Designing a nanobody against a rhodanese domain

A lone cysteine sits in a loop of the target, a rhodanese domain-containing protein from Pseudomonadota, at a site flanked by helices. All structures and outcomes here are computed predictions, with no assay behind them.

Target: MELSFEERVAEAKAQVSAVSPHEASQTRQSNPEVLFIDPRDAESIEKTTGIIPGALNVALSTLSSEEDNALPNELADRTRSIIAACQGGPMGALAAYALKKRGYENVRFMDGGTQAWLEAGFETVR

Starting nanobody: QVQLQESGGGLVQAGGSLRLSCAASGSSVSGYAMGWYRQAPGKQREFVAISYGGGAVYAGSVKGRFTISRDNAKNTVYLQMNSLEPEDTAVYYCNVEYGDEQYWGQGTQVTVSA

Here is the predicted structure of the unmutated complex.
């Protein structure tokens, strides 16, 4: 059985928790070890929102790979708290779920993505 | 691969309304984040609205006046623009993040006269 993109996003959202931009900001203030990740390509980041400061840009395809050595060193610790943010949320949910399936226990996604982060008054960088 | 074609732009008097359409072809865009951006001459491209499945985000300057919506059967996203003001004048671009790539339409001109 092959799920549509919309069905995959719904499945991901049923399995991983969302955070608001304000909750994500507060989480990073109280836990500086939290890692923001952004699964978009560089062009999307540059032409739309920019990237949340300190976020790791890592492709969704890399996060979905079954090979452990494909992941960046920043993701080596599977107990690390991780918040995924894309432009608007769907790819962030998929990214978080991909990591959860690889055994990461503390993964969430930002509801409304980096665009909602900007509209809440927080900054991005290019 | 996805191609996007905007339509519905034009000249309208202040206070008027327009509905922009963005038709996608090549693949279904259902469930993907799709948005509208605009660019006035000499200015940077500016966010207008994004639809991301169960919700939407709007720029503060258009909130309450603009509504983004979708018709998945037609593979199309819409921007209903009400209470238009001269500062809404711009080329409006449709955008989708599809896989790891960004797709943009060619743009449609909206001109709001005083």
């Amino acid at each position: 059985m092959e799920l549509s993109f919309e069905e995959r996003v719904a499945e991901a959202k049923a399995q991983v928790s969302a955070v608001s931009p304000h909750e994500a900001s507060q989480t990073r203030q109280s836990n500086p070890e939290v890692l923001f990740i952004d699964p978009r390509d560089a062009e999307s980041i540059e032409k739309t929102t920019g990237i949340i400061p300190g976020a790791l840009n890592v492709a969704l395809s890399t996060l979905s790979s079954e090979e452990d050595n494909a992941l960046p060193n920043e993701l080596a610790d599977r107990t690390r708290s991780i918040i995924a943010a894309c432009q608007g949320g769907p790819m962030g949910a998929l990214a978080a779920y991909a990591l959860k399936k690889r055994g990461y226990e503390n993964v969430r996604f930002m509801d409304g993505g980096t665009q909602a982060w900007l509209e809440a008054g927080f900054e991005t960088v290019r | 691969q996805v191609q996007l074609q905007e339509s519905g732009g034009g000249l309208v008097q202040a206070g008027g309304s327009l509905r922009l359409s963005c038709a996608a072809s090549g693949s279904s865009v259902s469930g993907y984040a799709m948005g509208w951006y605009r660019q006035a001459p000499g200015k940077q491209r500016e966010f207008v609205a994004i639809s991301y499945g169960g919700g939407a985000v709007y720029a503060g300057s258009v909130k309450g006046r603009f509504t983004i919506s979708r018709d998945n059967a037609k593979n199309t996203v819409y921007l209903q623009m009400n209470s238009l003001e001269p500062e809404d004048t711009a080329v409006y671009y449709c955008n989708v993040e599809y896989g790891d790539e960004q797709y943009w339409g060619q743009g449609t001109q909206v001109t709001v006269s005083a």

Numbering is sequential along each chain, with no antibody scheme. Each step makes substitutions in the current lead, the best nanobody so far.

1. Problem: What follows from Y to S at position 32 (CDR1) and Y to H at position 52 (CDR2)? Solution: The pair scores above the start and becomes the current lead. S32 keeps contact with target F5, while H52 trades target P90 for D111, plausibly a good neighbour for a polar ring. Binder A33 gains target G88 and binder Y98 gains F5, though binder E97 stops packing against target R40.

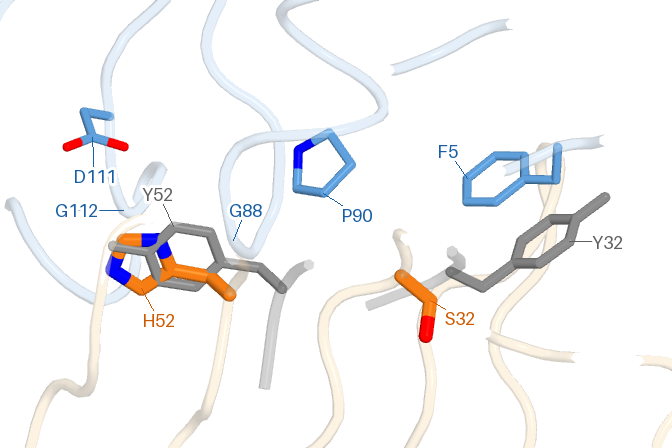
Positions 32 and 52 near target F5, P90 and D111, with old side chains gray, new ones orange and target residues blue. Dashes in these pictures mark polar contacts in a single prediction; the text follows the consensus of the predictions, so the two can differ.

2. Problem: How do G to R at position 31 (CDR1) and A to V at position 59 (CDR2) fare? Solution: They score far below the current lead, with no reliable pose. G31 lies against target F5, E6, V9 and P90, where arginine may not fit. A59 only grazes target E119.

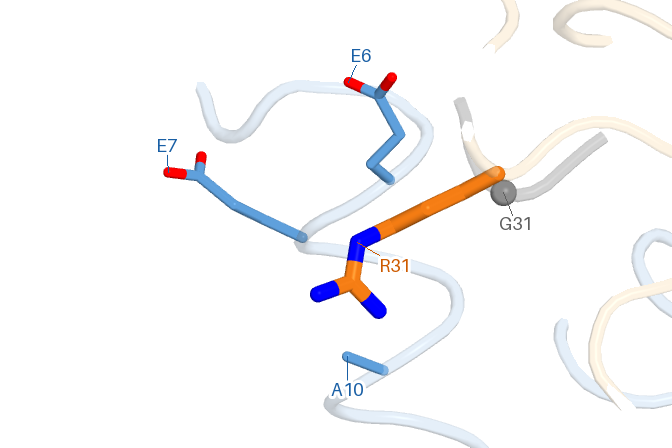
G to R at position 31, with target E6, E7 and A10.

3. Problem: What about S to R at position 30 (CDR1) and Y to N at position 98 (CDR3)? Solution: Predicted binding is worse. R30 touches target E6, as serine did, without forming a salt bridge. N98 still meets target F5, but a small amide probably covers that ring less well than tyrosine.

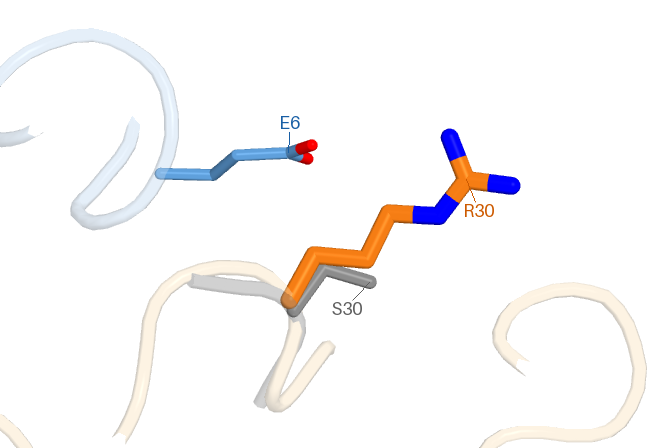
S to R at position 30, with target E6.

4. Problem: In CDR3, what comes of Y to L at position 98 and G to V at position 99? Solution: This design scores far above the current lead and replaces it. L98 retains target F5. Where glycine only brushed target F5 and M91, V99 packs against F5 and L60, probably burying more hydrophobic surface. Binder E97 also gains a hydrogen bond to the target's G88 backbone.

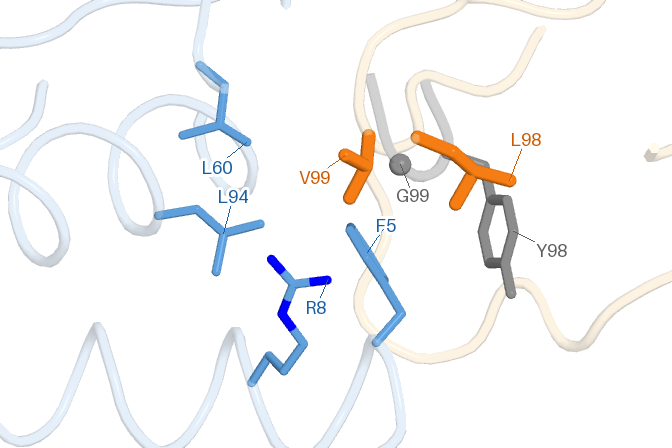
L98 and V99 in place of tyrosine and glycine, with target F5, L60 and L94.

5. Problem: What results from S to Y at position 32 and Y to E at position 58 (CDR2)? Solution: The score falls far below the current lead's, and no dependable pose emerges. Tyrosine may now crowd target F5, although the start accommodated it. Alternatively, E58 may repel target E119, which Y58 grazed.

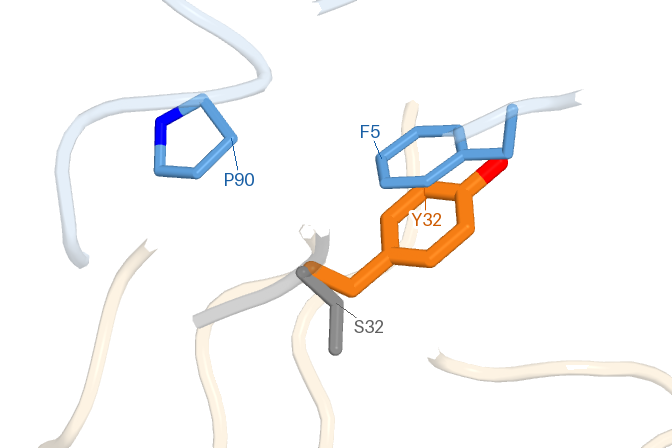
S to Y at position 32, overlaid on the earlier pose with target F5 and P90.

6. Problem: How does CDR1 take G to F at position 31 and S to R at position 32? Solution: The pair is expected to hurt greatly, leaving the pose uncertain. Large side chains replace small ones beside target F5, so crowding is plausible.

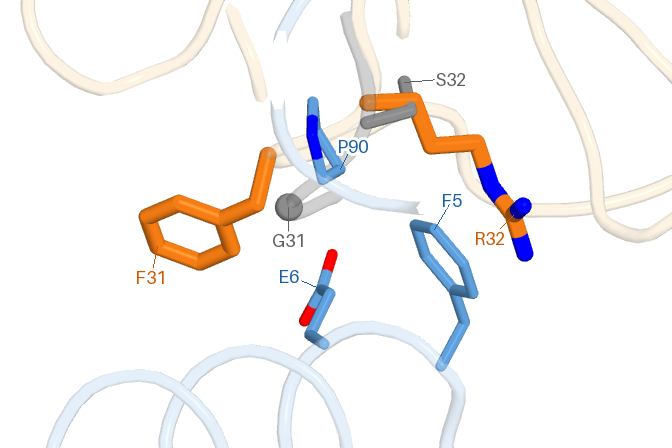
F31 and R32 in place of glycine and serine, with target F5, E6 and P90.

7. Problem: What do N to Y at position 95 and V to Q at position 99, both in CDR3, do? Solution: The design is predicted to bind far worse and lacks a trustworthy pose. Tyrosine removes the amide that hydrogen-bonded to target Q87, and glutamine brings a polar group to hydrophobic target F5 and L60. Either could be responsible.

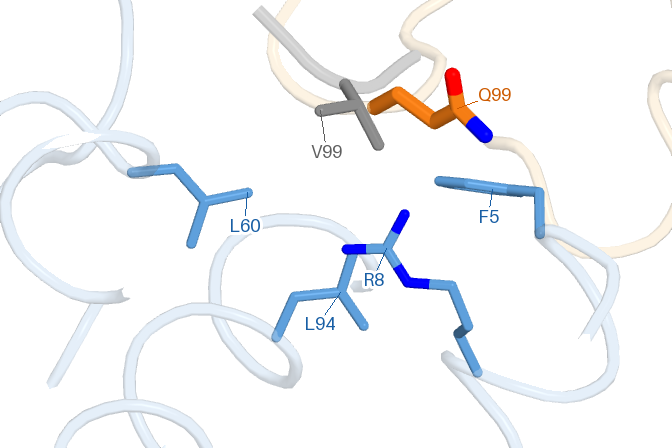
V to Q at position 99, overlaid on the earlier pose with target F5, L60 and L94.

8. Problem: What happens with S to N at position 30 and G to M at position 31? Solution: They score far below the current lead, with no credible pose. S30 touched target E6, and methionine may overfill the space glycine left beside that helix.

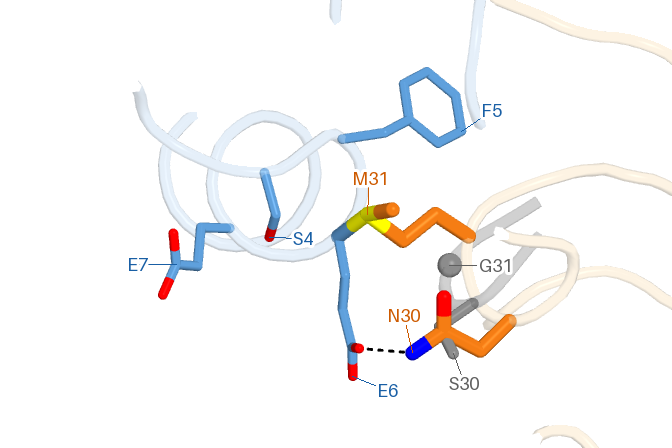
N30 and M31 in place of serine and glycine, with target F5, E6 and E7.

9. Problem: What if S to N at position 30 accompanies E to G at position 101 (CDR3)? Solution: The pair is predicted to bind better and becomes the current lead. N30 keeps target E6, and G101 skims target S44 where glutamate had no lasting partner. Binder E97 loses its bond to target G88, so the contacts hardly explain the gain. Since N30 is acceptable here, M31 probably caused the decline in step 8.

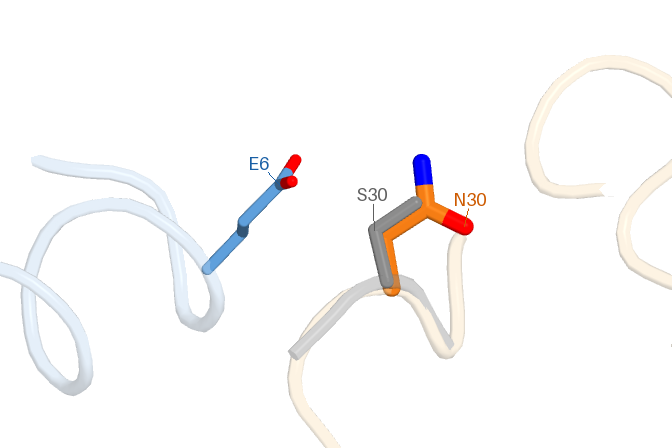
S to N at position 30, with target E6.

10. Problem: How do Y to S at position 58 and V to P at position 99 compare? Solution: They score about level with the current lead, which stays. Proline, also compact and nonpolar, preserves packing on target F5 and L60. S58 grazes target E119 as tyrosine did, while binder Q102 loses its hydrogen bond to target Q87.

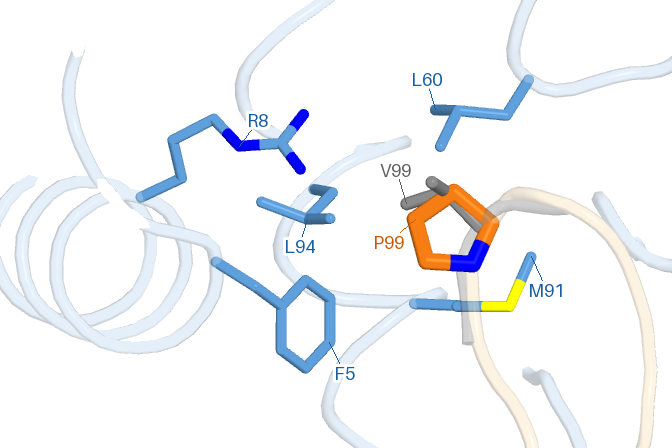
V to P at position 99, with target F5, L60 and M91.

11. Problem: What follows from G to V at position 31 and G to A at position 101? Solution: Predicted binding is far worse. V31 packs against target F5, E6 and V9, but A101 leaves target S44 and binder E97 slips off target R40. Added contact in CDR1 may come at the expense of CDR3's fit.

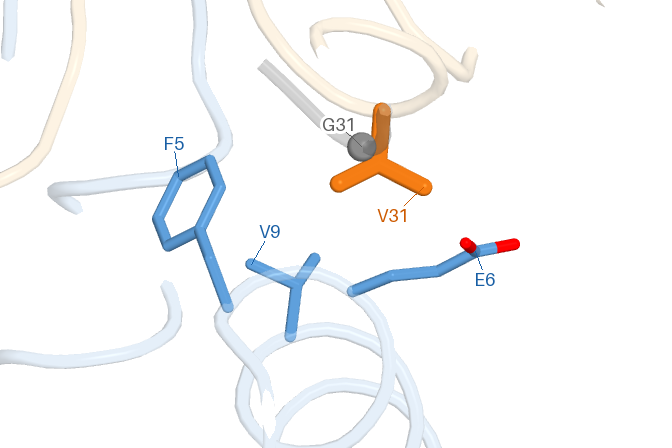
G to V at position 31, with target F5, E6 and V9.

12. Problem: What about V to L at position 57 (CDR2) and N to I at position 95? Solution: These score below the current lead. L57 keeps target A116 but exchanges E119 for Q115. I95 only skirts target T48 and Q87, as asparagine does in the current lead, and binder E97 regains its bond to target G88. These contacts leave the decline unexplained.

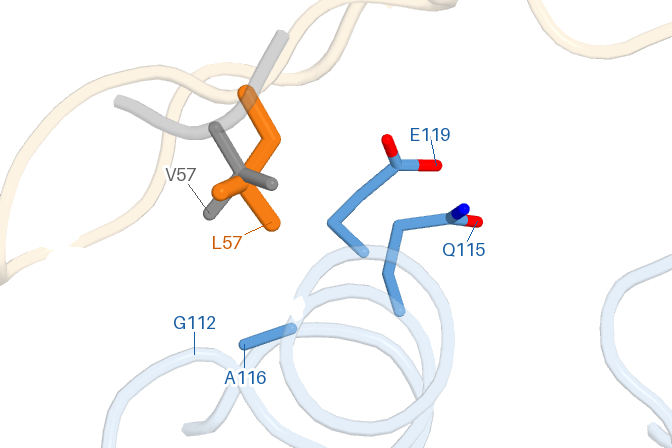
V to L at position 57, with target Q115, A116 and E119.

13. Problem: How do G to L at position 31 and E to Q at position 97 (CDR3) fare? Solution: Together they are expected to hurt. L31 reaches target E6, V9 and A10. Q97 hydrogen-bonds to target S44 but gives up target C86, Q87 and the charge that complements R40. Binder Q102 also releases Q87, and a new bond from binder N30 to E6 apparently cannot compensate.

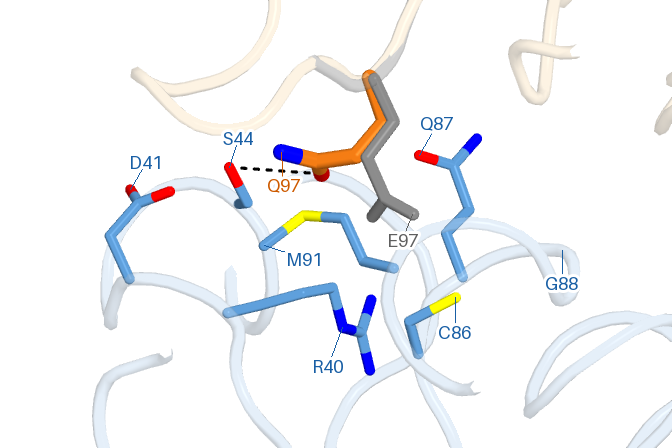
E to Q at position 97, with target R40, S44, C86 and Q87.

14. Problem: What comes of N to R at position 30 and G to N at position 31? Solution: The design is predicted to bind worse. R30 still touches target E6, and binder S28 and N31 gain hydrogen bonds to it, the latter through E6's backbone. However, binder V99 loses target L60, suggesting that hydrophobic packing matters more.

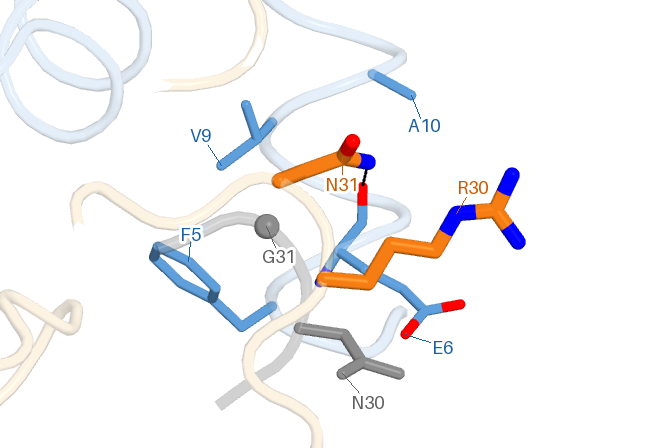
R30 and N31 in place of asparagine and glycine, with target F5, E6 and V9.

15. Problem: What do E to N at position 97 and Q to N at position 102 do in CDR3? Solution: They score far below the current lead and yield no convincing pose. E97 touched target R40, C86, Q87 and M91, and Q102 touched target S44 and Q87. The shorter replacements may fall short of these partners.

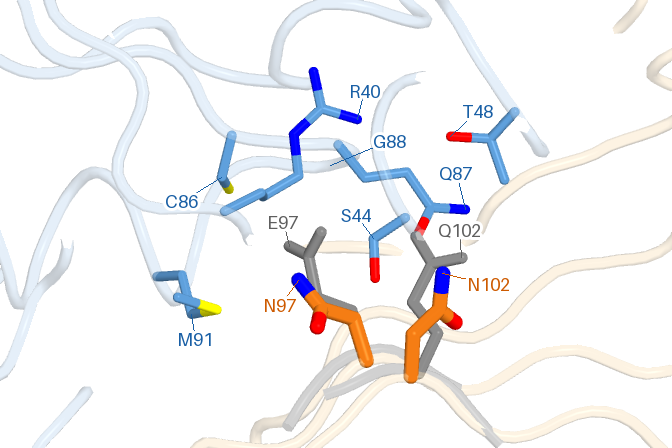
N97 and N102 in place of glutamate and glutamine, overlaid on the earlier pose with target R40, S44 and Q87.

16. Problem: What results from N to D at position 30 and N to S at position 95? Solution: Predicted binding is far worse. D30 puts negative charge beside target E6, probably repelling it, and S95 loses touch with target T48 and Q87. Binder E97 bonds to target G88 but leaves R40, and binder Q102 leaves target S44.

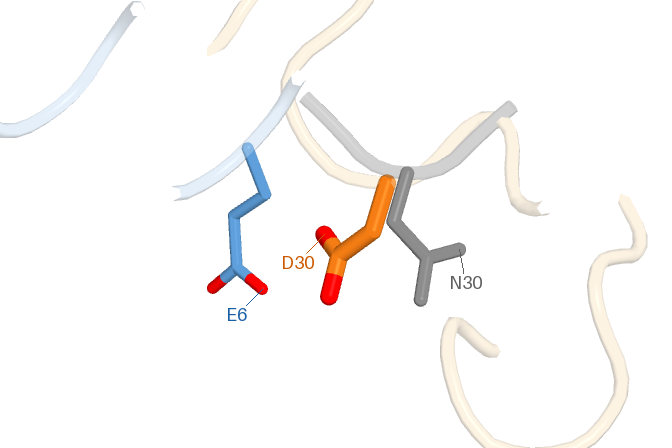
N to D at position 30, with target E6.

The best design comes from step 9 and scores far above the start, with a confidently predicted interface. It carries N30, S32, H52, L98, V99 and G101.

Final nanobody: QVQLQESGGGLVQAGGSLRLSCAASGSSVNGSAMGWYRQAPGKQREFVAISHGGGAVYAGSVKGRFTISRDNAKNTVYLQMNSLEPEDTAVYYCNVELVDGQYWGQGTQVTVSA

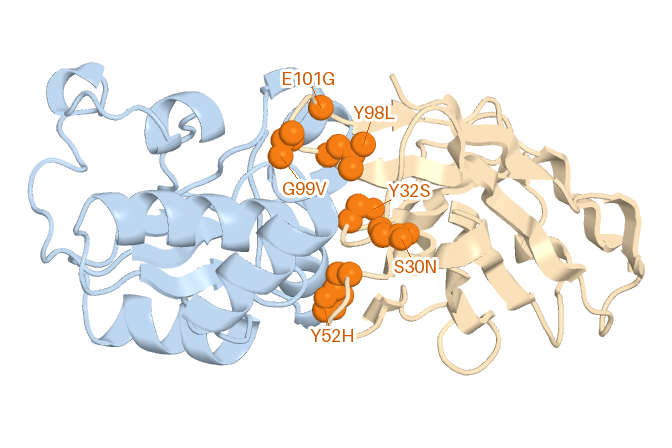
The final complex, target pale blue and binder pale orange, with side chains changed from the start as orange spheres.

Because substitutions came in pairs, individual preferences are inferences. The predictions favor nonpolar side chains against the target's F5 and L60 patch: leucine at binder position 98, and valine or proline at 99. They favor binder E97 beside target R40 and C86, with both E97 and Q102 hydrogen-bonding to target Q87, and binder H52 beside target D111. Binder Y37, F47, I50, V57 and W104, spanning target T48, Q87, Q115, A116 and E119, complete the interface.

In CDR1, the predictions favor a small, neutral polar residue at 30, serine at 32 and glycine at 31, where every replacement came with a lower score. They disfavor acid beside target E6, bulk at 31 and 32, polar amides at 98 and 99, and giving up binder N95 or E97.